Engineer: The target is an archaeal DUF192 domain-containing protein: MKITKNNKLIADKVCDCKSWKSFFGLRFRAGFKPFNAFLIHMLPDSVLDSFFVHFNFTAVWLTAQGKVLKVEKCTPNHFYAQVKSQNLVLELPANNKAGIKIGDTLFFQTAK

The starting nanobody, numbered sequentially along its chain, is: EVQLVESGGGLVQAGGSLRLSCVASGINISSVNMAWYRQPPGNERDWVATIILPFTSYADSVKGRFTVSRDNAKNTLYLQMNSLEPEDTATYYCWDPTHNIWGQGTLVTVSS

Predicted structure:
Amino acid sequence: MKITKNNKLIADKVCDCKSWKSFFGLRFRAGFKPFNAFLIHMLPDSVLDSFFVHFNFTAVWLTAQGKVLKVEKCTPNHFYAQVKSQNLVLELPANNKAGIKIGDTLFFQTAK
Amino acid sequence: EVQLVESGGGLVQAGGSLRLSCVASGINISSVNMAWYRQPPGNERDWVATIILPFTSYADSVKGRFTVSRDNAKNTLYLQMNSLEPEDTATYYCWDPTHNIWGQGTLVTVSS
């Protein structure tokens, strides 16, 4: 899976975390590798958290269409409140240079 | 409709122990993530402990001294606090992050 903004590559080694993978995400990991992003599928009432995550990361809340609703710099051992219309959360390394802002639209490309 | 009620706070000397209770109604605590926070006088709420089933996580300042447990039959979350220190003086809250419901809190005062 590849994720882009304005034809600019954001991530190309994305863990698409569905079902039971959505529970684990970044938990119990040393870092993002071999991935460079995690995509978490969220229910409207799902709450993102950073428990058992041992490093900082950036979280981007998205609609099903890829519209950016919220960008948060996350640290371990926190809950992050639901966002109206949330469907996805994209997790990026804390030092990412993607420049993602509220109102941006991200595009998703599966299977190349 | 969701309510959380903490109890078991009080005055205790340093080195002592207390067990706090958080009785829930309107939710089933066996199926939701729950947390304990505390607010020292004149300070922000600090994270104490979280249950993300089946795991429990603790703040470094309380590891080895505090233990979270549940009684699912009583729909009650517990915080066992041992080896209490004056720095543990705070109002203690249980929290349901999914519904964003806080209890009213229970005051713990640890005297030197």

Analyst: Every structure and outcome here is a computed prediction, with no binding measurements behind it.

Engineer: In the binder's CDR3, Pro97 rests against the target's Phe79. What does P97I do?

Analyst: It is predicted to destabilize the complex severely, and no reliable pose emerges. This design may depend on proline's ring to hold the loop in shape.

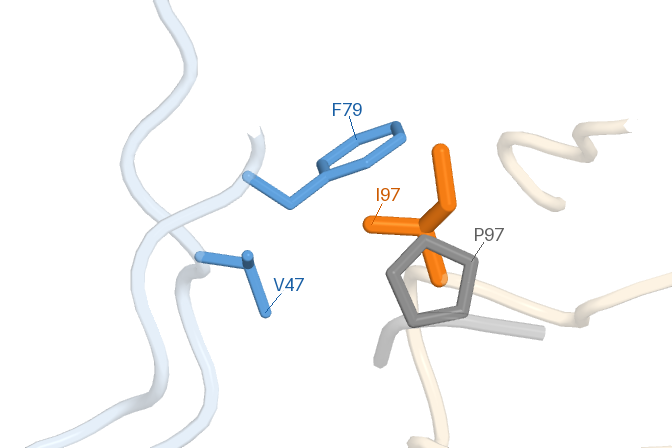
P97I near Val47 and Phe79, with the old side chain gray, the new one orange and target residues blue. In every panel, a dashed line is a polar contact in that particular model; the discussion ignores those that don't recur across predictions.

Engineer: In CDR2, Thr50 touches the target's Phe51 and Phe79, while Phe55 meets its Phe23, Phe28 and Phe52. How about T50V with F55N?

Analyst: Predicted affinity is lower, and the pose is uncertain. Losing an aromatic ring among phenylalanines is a plausible cause, though the pair doesn't separate the two effects.

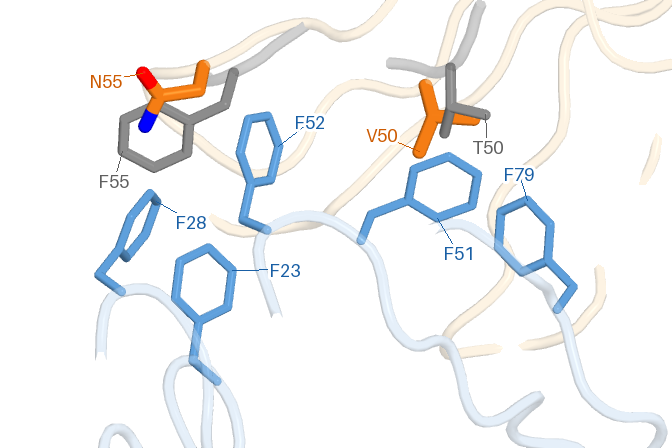
T50V and F55N with target Phe23, Phe28, Phe51, Phe52 and Phe79.

Engineer: And T50Q alone, at that contact with Phe51 and Phe79?

Analyst: The predicted effect is strongly negative, with no dependable placement. A longer polar side chain probably fits poorly against those rings.

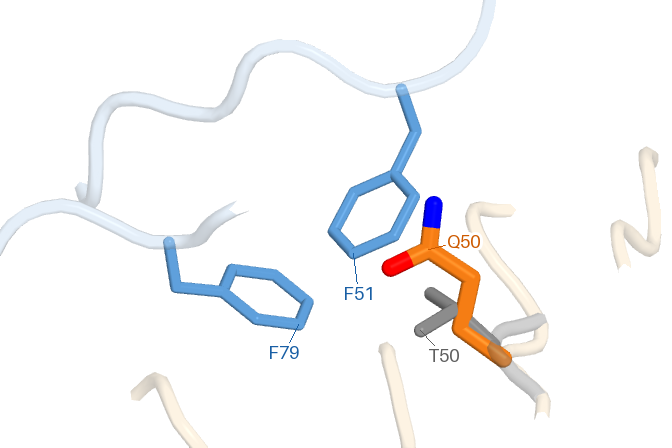
T50Q beside target Phe51 and Phe79.

Engineer: The binder's Pro54, also in CDR2, has no consistent target contact. What about P54D?

Analyst: It is inferior by the score. Asp54 makes no lasting contact either, but others rearrange: binder Asn33, Tyr37 and Ile52 reach target Asp49, Phe79 and Arg27, respectively, while contacts from Trp47 to Asn77, Thr50 to Phe79 and Ile52 to Phe51 disappear. These exchanges don't clearly explain the decline.

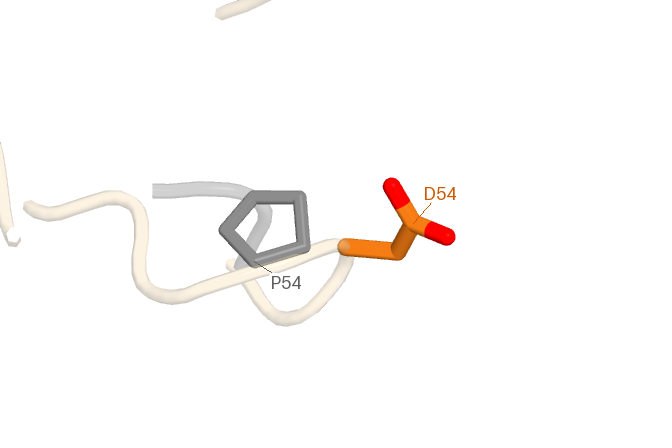
P54D, with no target residue close enough to draw.

Engineer: Ala35 in CDR1 only grazes the target's Phe79, which Pro97 leans on. What happens with A35I plus P97M?

Analyst: Predicted affinity is much lower, and the binder finds no convincing position. Two larger side chains may crowd Phe79, or the loop may miss its proline.

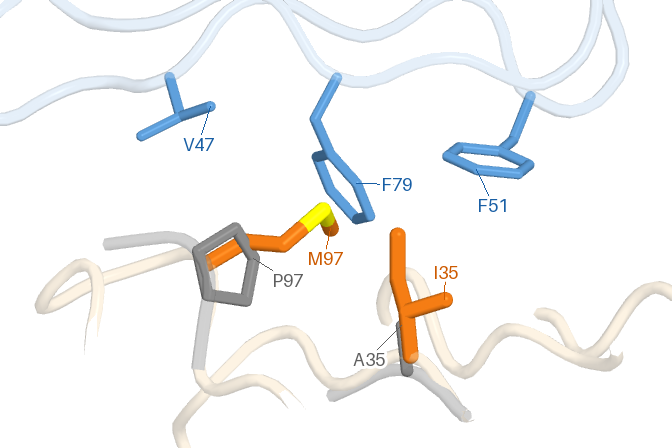
A35I and P97M near target Val47, Phe51 and Phe79.

Engineer: The binder's Ile52 touches the target's Phe23, Phe51, Phe52 and Phe79. Suppose I52K accompanies P97Y, which replaces another Phe79 contact.

Analyst: That variant is far inferior by the score and lacks a trustworthy pose. Burying lysine's charge among aromatic rings could be costly, although Tyr97 may contribute.

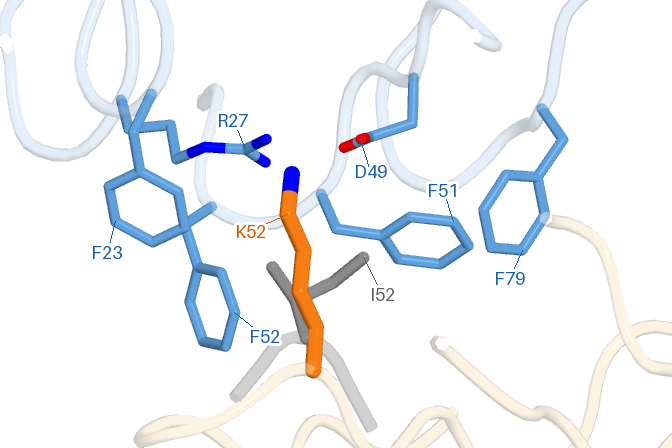
I52K among target Phe23, Arg27, Phe51, Phe52 and Phe79.

Engineer: What about F55N by itself, replacing the ring that meets Phe23, Phe28 and Phe52?

Analyst: The predicted effect is heavily negative, and the pose is unresolved. This mutation alone is enough to hurt, presumably because a small polar amide covers that hydrophobic patch poorly.

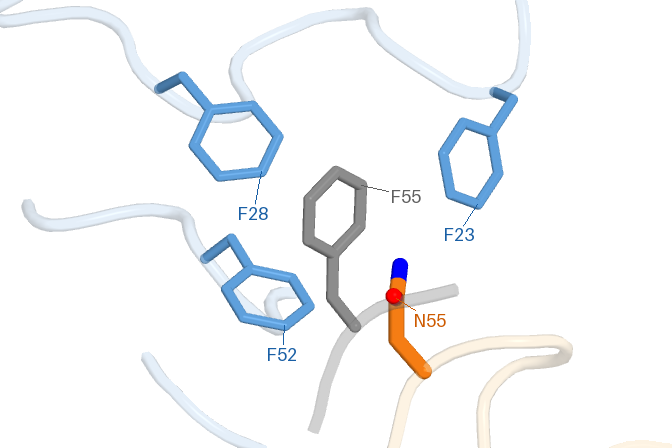
F55N facing target Phe23, Phe28 and Phe52.

Engineer: Thr50 and Ile52 both contact the target's Phe51 and Phe79. How do T50W and I52K fare together?

Analyst: They are predicted to destabilize the complex greatly, leaving no credible arrangement. Tryptophan's bulk, lysine's charge or both could be responsible.

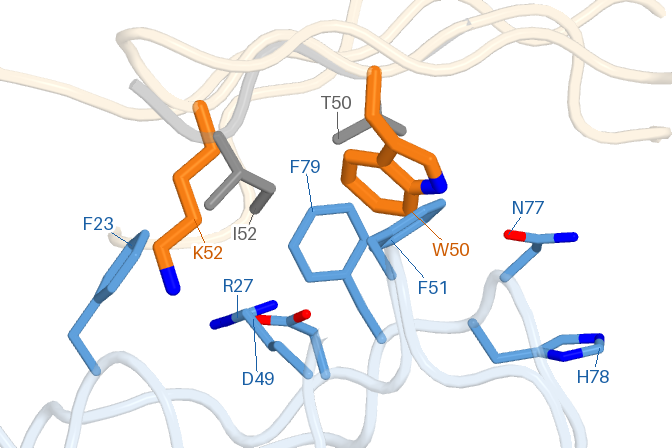
T50W and I52K near target Phe23, Arg27, Phe51 and Phe79.

Engineer: Beside Pro97 and its Phe79 contact, the binder's Thr98 has a backbone hydrogen bond to the target's Gln82. What of P97H with T98D?

Analyst: Predicted affinity is far lower, with no settled pose. Histidine may disturb the loop, or the new negative charge may be unwelcome near the target's Asp45.

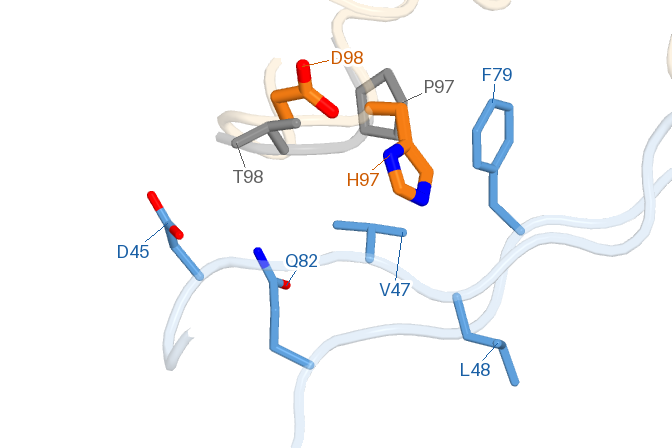
P97H and T98D near target Asp45, Val47, Phe79 and Gln82.

Engineer: What if F55D puts an acid where the binder meets Phe23, Phe28 and Phe52?

Analyst: The variant is greatly inferior by the score and cannot be placed reliably. Aspartate would likely give up water there without gaining a polar partner.

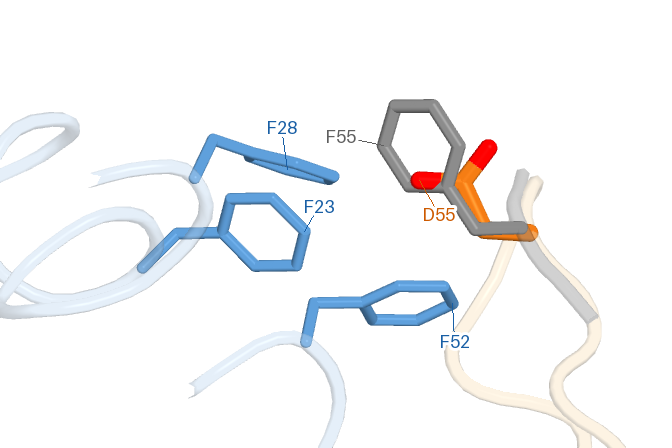
F55D facing target Phe23, Phe28 and Phe52.

Engineer: In CDR1, Asn33 has no regular partner on the target. What does N33R do?

Analyst: It is predicted to stabilize the complex and becomes the baseline. Arg33 forms a salt bridge with the target's Asp49 and hydrogen bonds to Ser46 and the Val47 backbone, which apparently outweigh repulsion from nearby target Arg27.

The pose also shifts. Binder Ser57 gains target Phe51, Trp95 gains Val47, and Pro97 forms a backbone-to-backbone hydrogen bond with Val47. Binder Trp47 loses Asn77, Thr50 loses Phe79, and Ile52 loses Phe51.

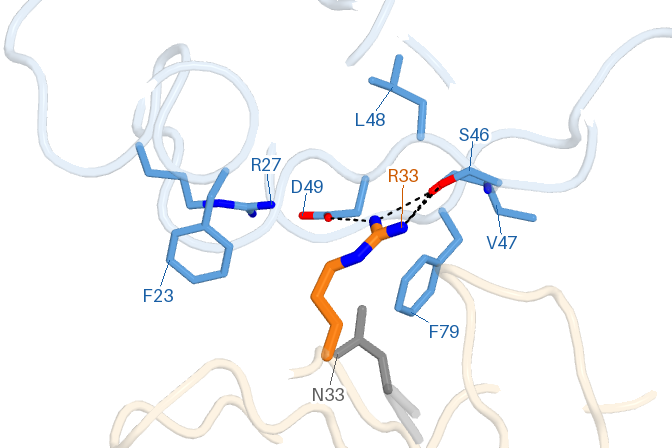
N33R with target Arg27, Ser46, Val47 and Asp49.

Engineer: Now the binder's Phe55 touches target Phe28 and Phe52, and Asn100 in CDR3 touches Asp45 and Val47. How about F55P with N100D?

Analyst: The predicted effect is negative. Pro55 keeps both contacts, Asp100 hydrogen bonds to the target's Gln82 instead of its former partners, and binder Ile52 regains Phe51. Proline's smaller surface or repulsion from Asp45 might account for the loss.

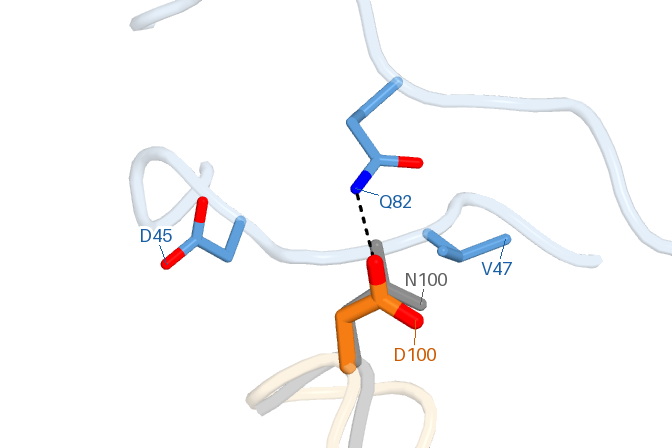
N100D near target Asp45, Val47 and Gln82.

Engineer: And R33P, replacing the arginine that engages Ser46, Val47 and Asp49?

Analyst: Predicted affinity falls sharply. Pro33 touches the target's Phe79, but the salt bridge and hydrogen bonds vanish, as do contacts from binder Ser57 to Phe51 and Asn100 to Asp45. That suggests the polar network anchors this pose.

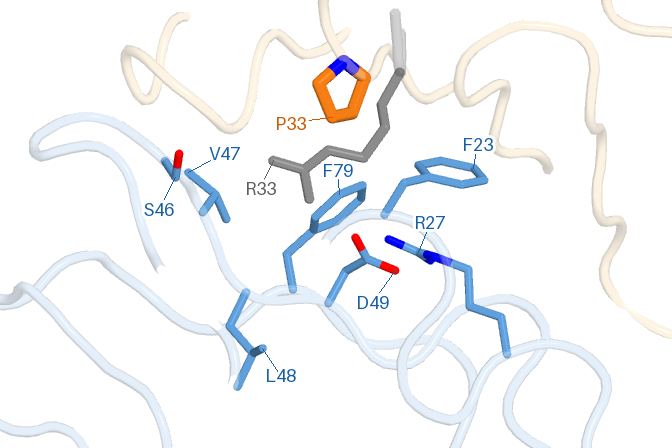
R33P with target Ser46, Val47, Asp49 and Phe79.

Engineer: Pro97 now combines its Phe79 contact with the backbone bond to Val47. What does P97G give?

Analyst: It is predicted to destabilize the complex substantially, and no firm pose remains. Glycine offers no side chain to Phe79 and probably loosens the loop.

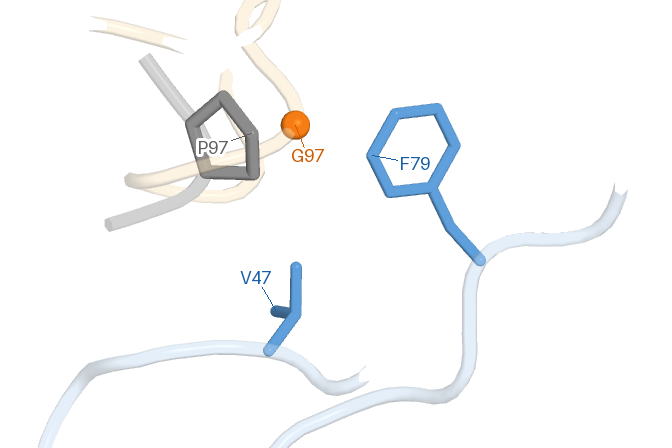
P97G near target Val47 and Phe79.

Engineer: What about P97I on this baseline, starting from those same two contacts?

Analyst: It is superior by the score and is carried forward. Ile97 preserves both and adds packing against the target's Val47. The same mutation fared very badly before Arg33 was present, so the shifted pose may provide room or support for it.

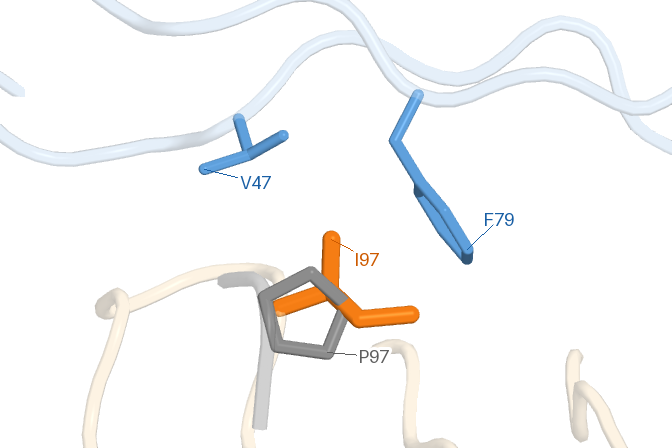
P97I beside target Val47 and Phe79.

Engineer: The binder's Ile52 now meets target Phe23, Arg27 and Phe52, while Ile97 holds Val47 and Phe79. What happens with I52W and I97L?

Analyst: The predicted effect is severely negative, with no believable pose. Tryptophan may be too large for its site, though leucine's different branching could also matter.

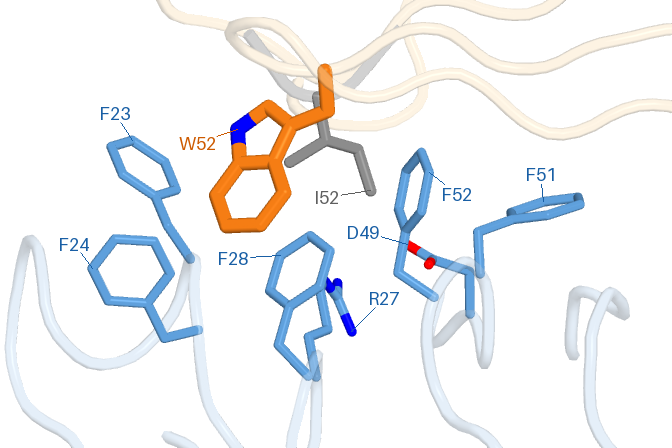
I52W among target Phe23, Arg27, Phe51 and Phe52.

Engineer: Leu53 in CDR2 just brushes the target's Phe23. How does L53G fare with I97F, at the Val47 and Phe79 contact?

Analyst: Predicted affinity is higher, making this the baseline. Gly53 remains marginal to the interface. Phe97 keeps the backbone bond to Val47 and lies against target Asp49 and Phe79, while the binder's framework Trp47 also reaches Phe79. Aromatic packing may help, but so may a more flexible CDR2, and neither mutation is isolated.

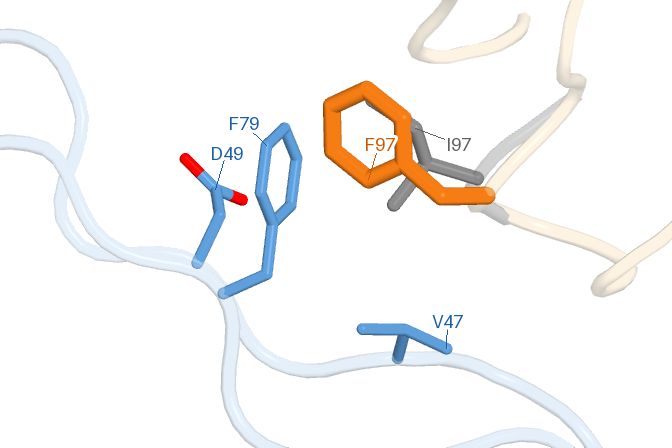
I97F with target Val47, Asp49 and Phe79.

Engineer: With Phe97 against Asp49 and Phe79 and bonded to Val47, what does F97K do?

Analyst: It is far inferior by the score, and the placement becomes unreliable. Although the target's Asp49 is close, a charged, flexible chain seems a poor substitute for nonpolar packing on Phe79.

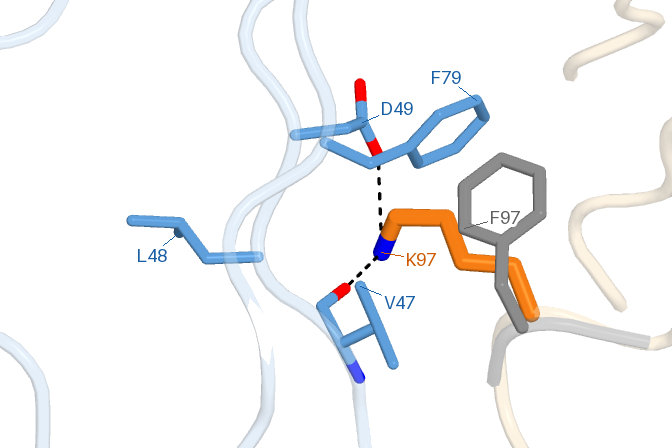
F97K near target Val47, Asp49 and Phe79.

Engineer: Which design is best overall?

Analyst: The one carrying N33R, L53G and Phe97 in place of the original proline. It is far superior to the start by the score, and its interface is modelled with confidence.

Its sequence is: EVQLVESGGGLVQAGGSLRLSCVASGINISSVRMAWYRQPPGNERDWVATIIGPFTSYADSVKGRFTVSRDNAKNTLYLQMNSLEPEDTATYYCWDFTHNIWGQGTLVTVSS

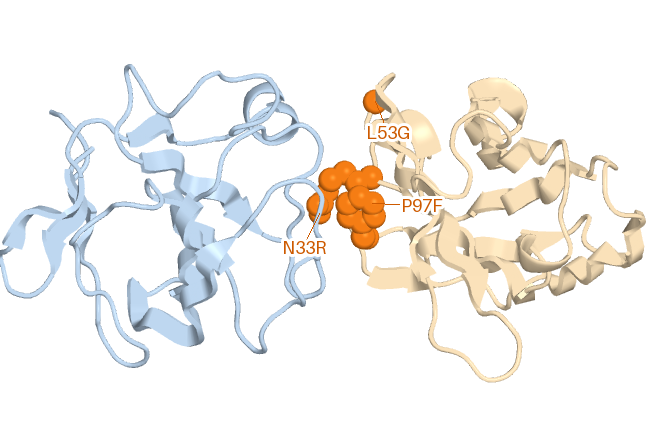
The final complex, with the target pale blue, the binder pale orange and side chains differing from the start as orange spheres.

Engineer: So what does this target want from a binder?

Analyst: The predictions favor hydrophobic coverage of its phenylalanines, combined with a polar anchor. Binder Ile52 and Phe55 cover target Phe23 and Phe52, with Phe55 also reaching Phe28. Binder Trp47, Thr50 and Ser57 meet Phe51, while Tyr37, Trp47, Trp95 and Phe97 surround Phe79.

The favored anchor is arginine at binder position 33, engaging target Asp49, Ser46 and the Val47 backbone. CDR3 extends it, with backbone hydrogen bonds from Phe97 to Val47 and Thr98 to Ser46, and Asn100 against Asp45 and Val47. With Arg33 present, position 97 suits isoleucine or phenylalanine, the latter seen only alongside Gly53.

The predictions argue against asparagine or aspartate at 55, glutamine at 50, proline at 33, aspartate at 54, and glycine or lysine at 97. Lysine or tryptophan at 52 also looks risky, though each appears only in combination with another mutation.